# A nanobody against a nuclear transport factor 2 family protein

The target was a nuclear transport factor 2 family protein from Acidimicrobiia.

Target sequence: MREDAAMAGDTGGEHAASRNETSAESVVRAYWERVWLERDLDALEDLIADPLVRHTAEGTLSLTRREFRLRLADAFEMVRATEVSIDAITADGPTVWIRLTLRGVSLATAAPMSLAWLAQYRIEAGRIAELWALHQPGTDWSTR

Starting nanobody, numbered sequentially rather than by an antibody scheme: EVQLVESGGGLVQAGGSLRLSCVASGIAYTFQFAAWYRQPPGNERDWVATIYGDRLEYADSVKGRFTVSRDNAKNTLYLQMNSLEPEDTATYYCWDFFLGIWGQGTLVTVSS

Computed backbone of the complex, before any changes:
């Protein structure tokens, strides 16, 4: 008689890990879509932890959600993002790696702009809590 | 705590020149996407110039007279202002996109 494998397969951790990976990737995708393309700063309440820890070549900053919002509002007065190309994205549990190209225009001159972005994100409670990023203005990794 | 610090402002006669500096204090830093703005007395802040990777952009009112440059070894962004006019009188600010911060400003006064 076959044994009932249903008892042995009842591990909620396996299903939770798979669901968390999809959710983690979705948070990062939503950030670039809602915040950058749609310029919806209210989406930060849904997508960004308070505080956010940001590591770049410029150093490490711990920003409240309000501080981050104000800095983005300033950036949006200078650049209008017109396209985000997610060139590669992968998730491992709460960790998301992304390579993307942001395209836009200078609001001062209407000249086209591009920015290459390589980052790791840590997702906590459905929000971006920490990121490590390198960026290169003037580079478009989506071509070629 | 990172701050942008402008310097080099002062009083100058029309036709004169000044060079402004912006330094990121507290870190070694290369300005990759940064801008100069100015606020004339009693007016809104106006865009002056941008450095963006290797590209330089200027407001029409300063084109040909002002030049942005950087010195990566000194962590410094410059604004060279030549052929100054009384209309250039303002507090000049630097701003950095990735740091997301403004400097405290440096006052430039151009007398006729």
């Amino acid at each position: 008689m076959r044994e009932d494998a249903a008892m042995a397969g009842d591990t909620g951790g396996e299903h939770a890990a798979s669901r968390n990976e999809t959710s983690a990737e979705s948070v990062v995708r939503a950030y670039w879509e809602r915040v950058w393309l749609e310029r919806d700063l209210d989406a930060l309440e849904d997508l960004i932890a308070d505080p956010l820890v940001r590591h770049t070549a410029e150093g490490t900053l711990s920003l409240t959600r309000r501080e981050f919002r104000l800095r983005l509002a300033d950036a949006f007065e200078m650049v209008r993002a017109t396209e985000v190309s997610i060139d590669a994205i992968t998730a491992d549990g709460p960790t998301v790696w992304i390579r993307l190209t942001l395209r836009g225009v200078s609001l001062a001159t209407a000249a086209p702009m591009s920015l290459a972005w390589l980052a790791q994100y840590r997702i906590e409670a459905g929000r971006i809590a920490e990121l490590w990023a390198l960026h290169q203005p003037g580079t478009d990794w989506s071509t070629r | 705590e990172v701050q942008l610090v402008e310097s080099g402002g002062g009083l100058v006669q029309a036709g004169g020149s000044l060079r402004l500096s912006c330094v990121a204090s507290g870190i070694a830093y290369t300005f990759q996407f940064a801008a100069w703005y100015r606020q004339p007395p009693g007016n809104e802040r106006d865009w002056v110039a941008t450095i963006y990777g290797d590209r330089l952009e200027y407001a029409d009112s300063v084109k040909g007279r002002f030049t942005v440059s950087r010195d990566n070894a000194k962590n410094t962004l410059y604004l060279q202002m030549n052929s100054l006019e009384p209309e250039d009188t303002a507090t000049y600010y630097c701003w950095d996109f990735f740091l997301g911060i403004w400097g405290q400003g440096t006052l430039v006064t151009v007398s006729s």

All structures and statements about binding here come from computed predictions, not from measurements.

## CDR2 and the target strand at Pro112

The first mutant carried Arg55→Leu in the binder's CDR2 and was predicted to bind more weakly than the starting design. Arginine had donated a hydrogen bond to the backbone of target Pro112. Leucine, shorter and without a polar group, found no lasting partner. Elsewhere, binder Phe97 gained contact with target Val79, while binder Trp95 lost contact with target Asp74. The missing hydrogen bond was the likeliest cost, and Arg55 was kept.

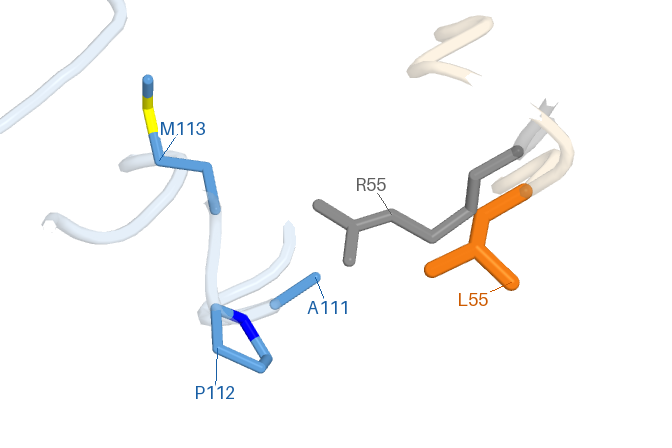
Arg55→Leu beside target Ala111, Pro112 and Met113, with the old side chain in gray, the new one in orange and target residues in blue. Throughout, dashed lines are the polar contacts of just the one model drawn; the text counts only contacts that most of the models share.

## CDR3 between target Glu58 and Arg71

With Leu99→Phe in CDR3, the modelled interaction stayed about the same. Both side chains lay against target Glu58, and both residues reached target Arg71 with a backbone hydrogen bond, which needs no particular side chain. Binder Tyr29 gained a hydrogen bond to Glu58, but binder Asp96 brought a like charge close to that same carboxylate. The larger ring found no new partner, and the edit was not adopted.

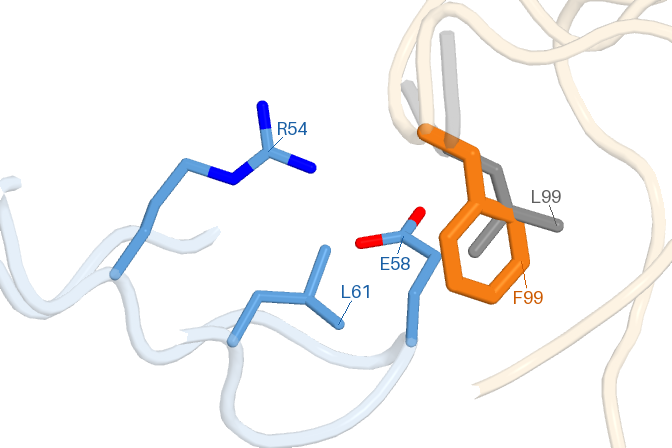
Leu99→Phe with target Arg54, Glu58 and Leu61.

## CDR2 and the target loop at Thr109

The CDR2 edit Glu57→Met weakened the modelled interaction. Glutamate had rested against target Thr109 and formed a hydrogen bond with it, whereas methionine only grazed Thr109 and Met113. Several packing contacts shifted elsewhere, including the loss of binder Trp95 against target Asp74 and binder Leu99 against target Glu58. A nonpolar side chain seemed a poorer neighbour for the threonine hydroxyl, and the starting sequence remained the best design so far.

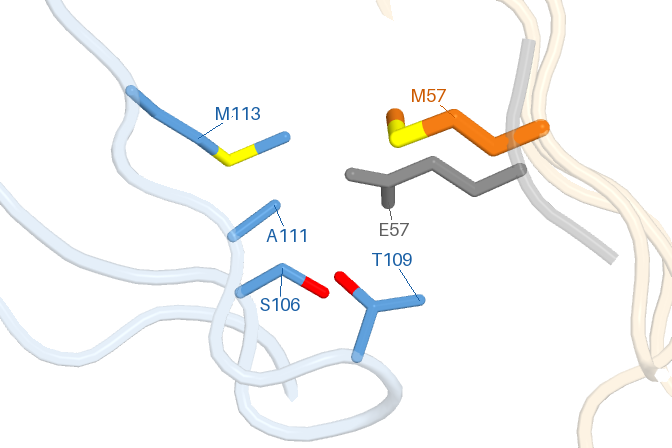
Glu57→Met among target Ser106, Thr109, Ala111 and Met113.

## CDR1 near target Glu58, CDR3 near target Trp36

A mutant with Ile27→Lys in CDR1 was predicted to bind more tightly. Isoleucine had pressed its hydrocarbon against target Glu58, while lysine made only glancing contact with Glu58 and Gly59. A positive charge may suit the surroundings of this acidic loop residue, and lysine tolerates water better than isoleucine does. No salt bridge appeared, however, so the contacts alone did not explain the gain. Lys27 was carried forward.

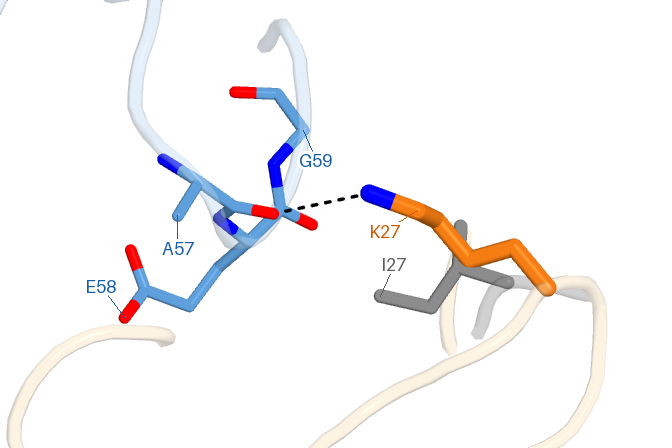
Ile27→Lys next to target Ala57, Glu58 and Gly59.

Predicted binding became weaker when Phe97→Leu was made in CDR3 of the Lys27 design. Phenylalanine had touched two helical residues of the target, Trp36 and Ala75, and leucine retained only Ala75. Although both side chains are hydrophobic, the reach and flat face of the ring were probably needed to meet the tryptophan. Phe97 stayed.

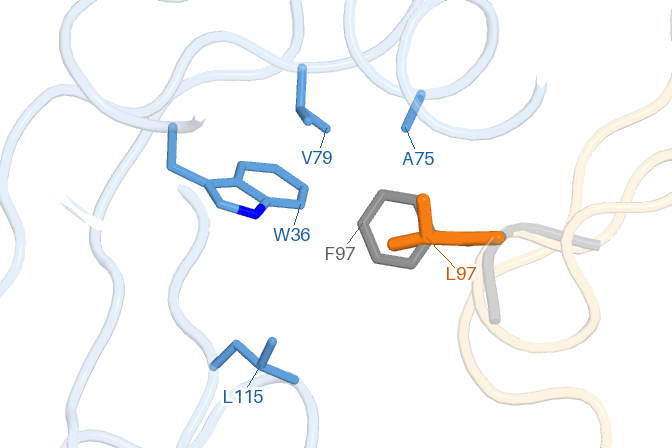
Phe97→Leu with target Trp36, Ala75, Val79 and Leu115.

Tyr29→Phe, in CDR1, made the modelled interaction stronger. The edit removed only a hydroxyl, and the ring lay against target Glu58 as before. The differences appeared nearby: binder Gln32 gained a hydrogen bond to Glu58, and binder Leu99 came to rest on target Leu61. Losing the hydroxyl may have let these neighbours settle more closely. The mutant, with Lys27 and Phe29, became the best design so far.

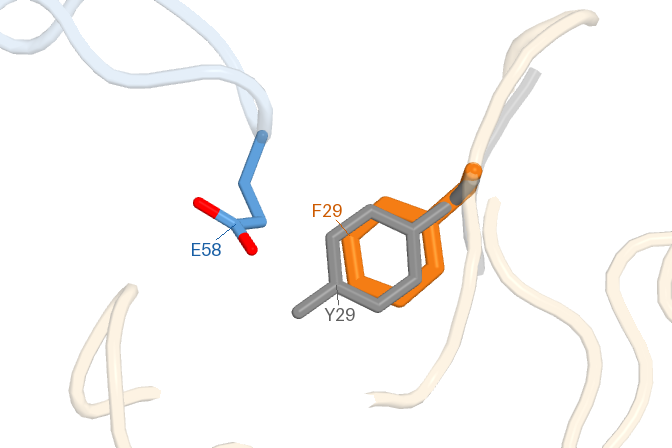
Tyr29→Phe beside target Glu58.

## CDR2 along the target from Ser106 to Ser114

The Glu57→Trp mutant was predicted to bind far more weakly. In the best design so far, this CDR2 glutamate formed hydrogen bonds with target Ser106 and Thr109. Tryptophan made neither bond, although it spread across Ser106, Thr109, Ala111 and Met113. Binder Gln32 also lost its hydrogen bond to target Glu58, and binder Tyr52 and Leu99 lost their packing against target Gly138 and Leu61, respectively. The bulky indole apparently won its local contacts by disturbing the wider fit, and Glu57 was retained.

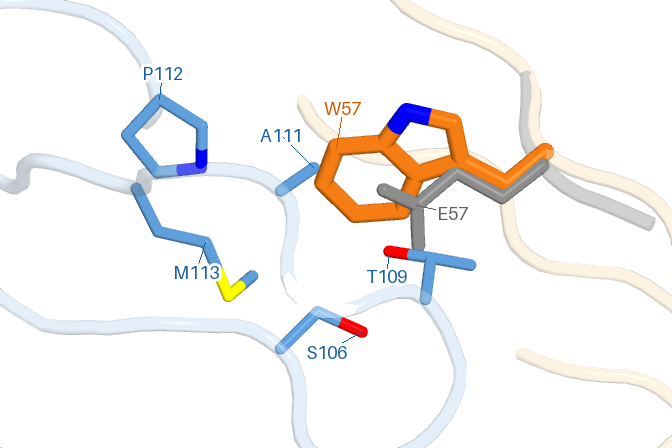
Glu57→Trp with target Ser106, Thr109, Ala111, Pro112 and Met113.

With Tyr52→Lys, also in CDR2, the modelled interaction became much weaker. Tyrosine had covered target Met113, Pro137 and Gly138 and formed hydrogen bonds to the backbones of Ser114 and Gly138. The lysine mutant could not be placed reliably, so its contacts could not be read. A flexible, charged chain was plausibly a poor substitute for a ring on this largely nonpolar surface. The edit was discarded.

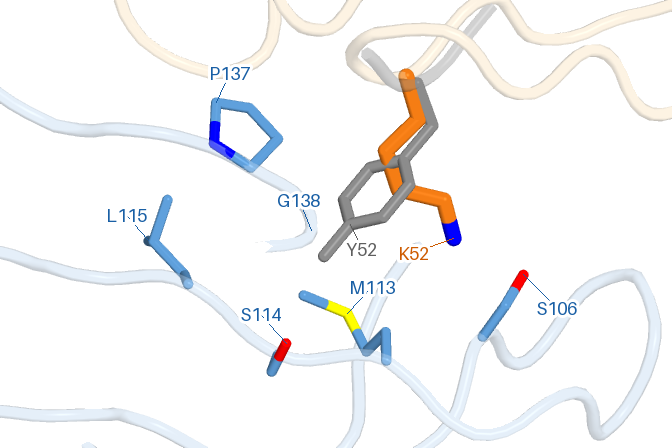
Tyr52→Lys with target Ser106, Met113, Ser114, Leu115, Pro137 and Gly138.

Shortening the CDR2 acid by Glu57→Asp left predicted binding essentially unchanged. Aspartate still touched target Thr109 but lacked the hydrogen bonds to Ser106 and Thr109. Those bonds therefore seemed dispensable, and their loss could not by itself account for the methionine and tryptophan results. Taken together, the variants suggested that this site preferred a modestly sized acidic side chain to a hydrophobic one. The design kept Glu57.

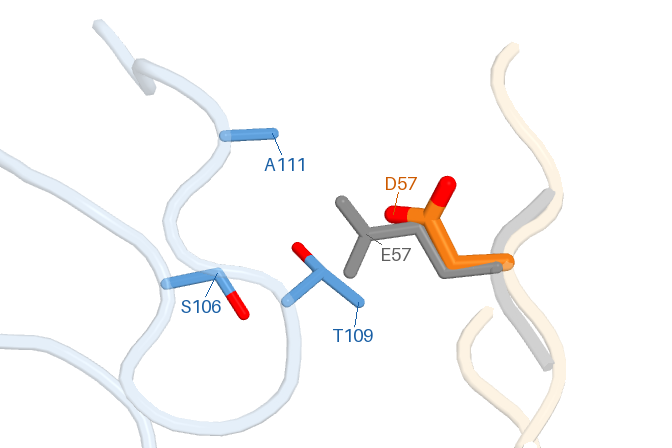
Glu57→Asp near target Ser106, Thr109 and Ala111.

## The surfaces around target Glu58 and Pro137

The modelled interaction grew stronger with Leu99→Thr in CDR3. Threonine preserved leucine's contacts with target Glu58 and Leu61, along with the backbone hydrogen bond to target Arg71. The only new feature was the approach of binder Asp96 to Glu58, a pairing of like charges, so the contacts offered no clear explanation. Since phenylalanine had been neutral here, a smaller, more polar residue may simply have sat more comfortably among charged neighbours. Thr99 joined Lys27 and Phe29 in the best design so far.

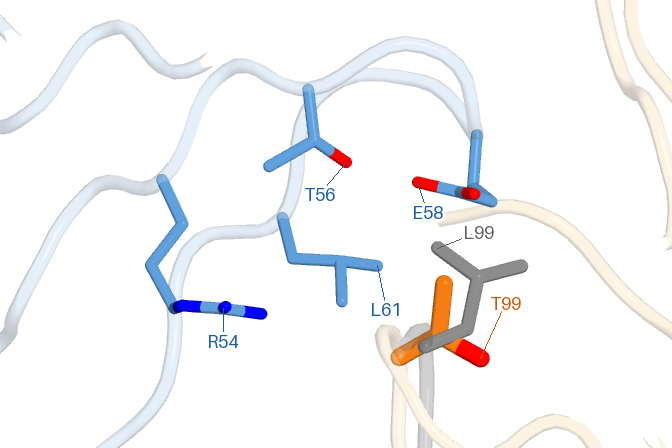
Leu99→Thr with target Arg54, Thr56, Glu58 and Leu61.

The CDR2 mutant Tyr52→Phe was predicted to bind about as tightly as that design. Without the hydroxyl, the hydrogen bonds to the target backbone at Ser114 and Gly138 disappeared. The ring still covered Met113, Pro137 and Gly138, and both it and binder Phe33 gained contact with target Leu115. Either the bonds contributed little or the added packing made up for them, and both readings pointed to the ring as the important part. Tyr52 was left in place.

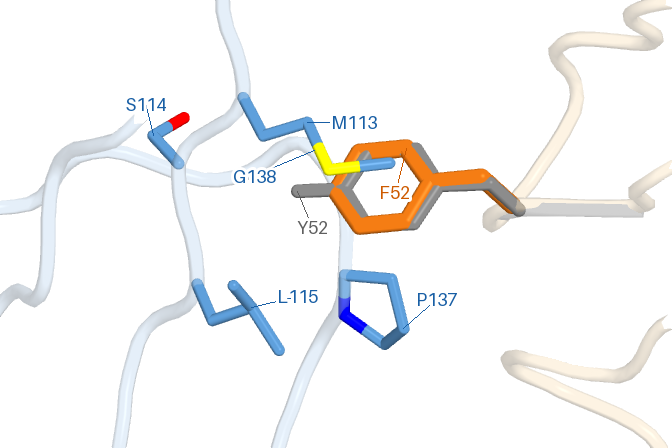
Tyr52→Phe with target Met113, Ser114, Leu115, Pro137 and Gly138.

Ala28→Ile in CDR1 made no appreciable difference to the modelled interaction. Alanine had only brushed target Ala57, and isoleucine did no more despite its extra carbons. The position seemed to lie at the rim of the interface, where added hydrophobic bulk found little to cover. Alanine was kept.

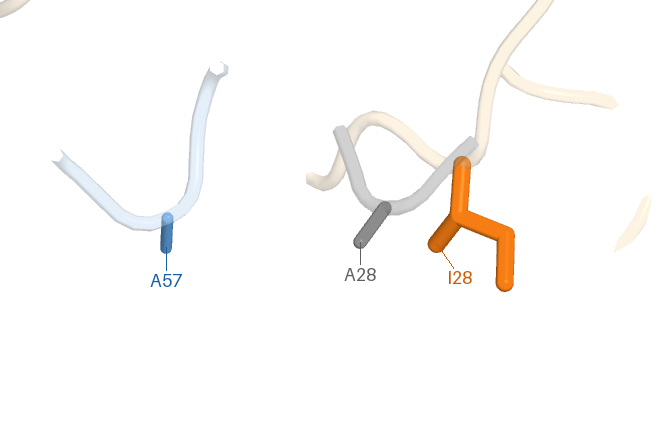
Ala28→Ile beside target Ala57.

After Asp96→Glu in CDR3, predicted binding was much as before. Aspartate had placed a negative charge near target Glu58, and glutamate, one methylene longer, did the same. Because the edit preserved the charge, it could not show whether this pairing carried a penalty. Asp96 remained.

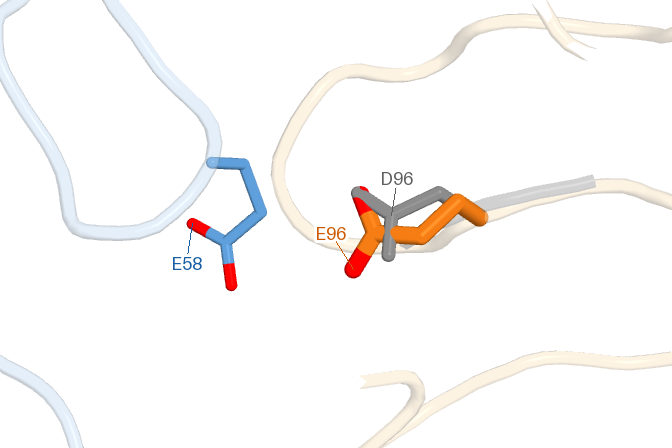
Asp96→Glu near target Glu58.

The CDR1 edit Gln32→Thr left the modelled interaction at a similar strength. Glutamine had formed hydrogen bonds with target Glu58 and His135 while leaning on Pro137, and the shorter threonine kept only the proline contact. Hydrogen bonds that replace bonds to water often bring little net gain, which may have been the case here. The result also cast doubt on the Gln32 bond as the reason for the earlier gain from Phe29. The edit was not carried forward.

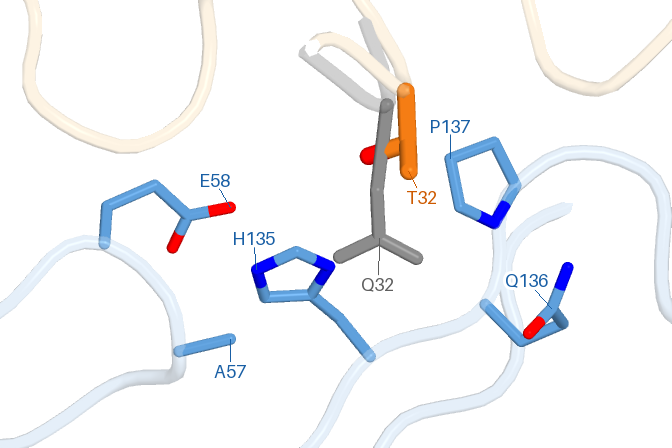
Gln32→Thr with target Ala57, Glu58, His135, Gln136 and Pro137.

Tyr52→Arg in CDR2 gave a mutant predicted to bind much more weakly. Arginine still lay against target Met113 and Pro137, but it lost the packing against Gly138 and the hydrogen bonds to the Ser114 and Gly138 backbones. Binder Arg55 also lost its bond to target Pro112, although binder Gln32 gained one to the backbone of target His135. With lysine and arginine both costly and phenylalanine tolerated, this patch appeared to favor an uncharged aromatic ring. Tyr52 was retained.

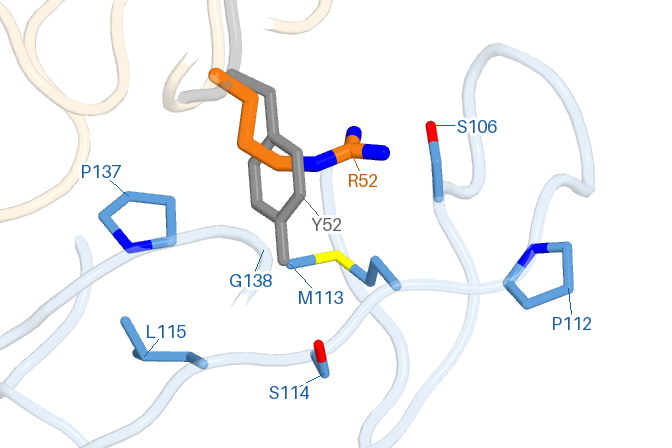
Tyr52→Arg with target Ser106, Pro112, Met113, Ser114, Leu115, Pro137 and Gly138.

## The interface as a whole

The best design overall combined Ile27→Lys, Tyr29→Phe and Leu99→Thr, and it was predicted to bind far more tightly than the starting nanobody. Its interface was modelled with confidence.

Final sequence: EVQLVESGGGLVQAGGSLRLSCVASGKAFTFQFAAWYRQPPGNERDWVATIYGDRLEYADSVKGRFTVSRDNAKNTLYLQMNSLEPEDTATYYCWDFFTGIWGQGTLVTVSS

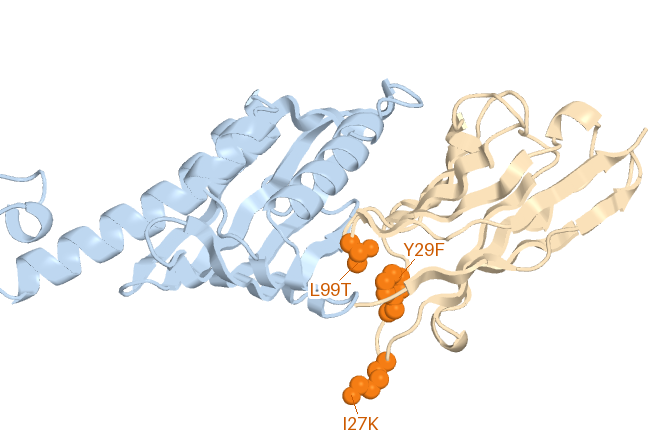
The final complex, with the target in pale blue, the binder in pale orange and the side chains that differ from the start as orange spheres.

The predictions favored a binder that laid aromatic rings on the target's nonpolar surfaces. Binder position 52 called for tyrosine or phenylalanine against target Met113 and Pro137, and position 97 for phenylalanine against target Trp36, Ala75 and Val79. Binder Phe33, Tyr37 and Trp95 gathered around target Met78, while binder Phe98 met target Leu115, His135 and Pro137. Framework Trp47 and Trp102 added contacts with target Thr109 and Asp74, respectively. These other rings were never edited, so their importance was inferred from structure alone.

Around the rings, the predictions mostly favored polar side chains: arginine at binder position 55 for the backbone of target Pro112, and glutamate or aspartate at 57 beside target Thr109. Near target Glu58, they preferred lysine at 27 and threonine at 99, together with phenylalanine rather than tyrosine at 29. Binder positions 28, 32 and 96 were indifferent to the single replacement tried at each.

The changes to avoid, by these predictions, were a positive side chain at 52, leucine in place of the ring at 97, and hydrophobic replacements at 55 or 57, especially a bulky one at 57.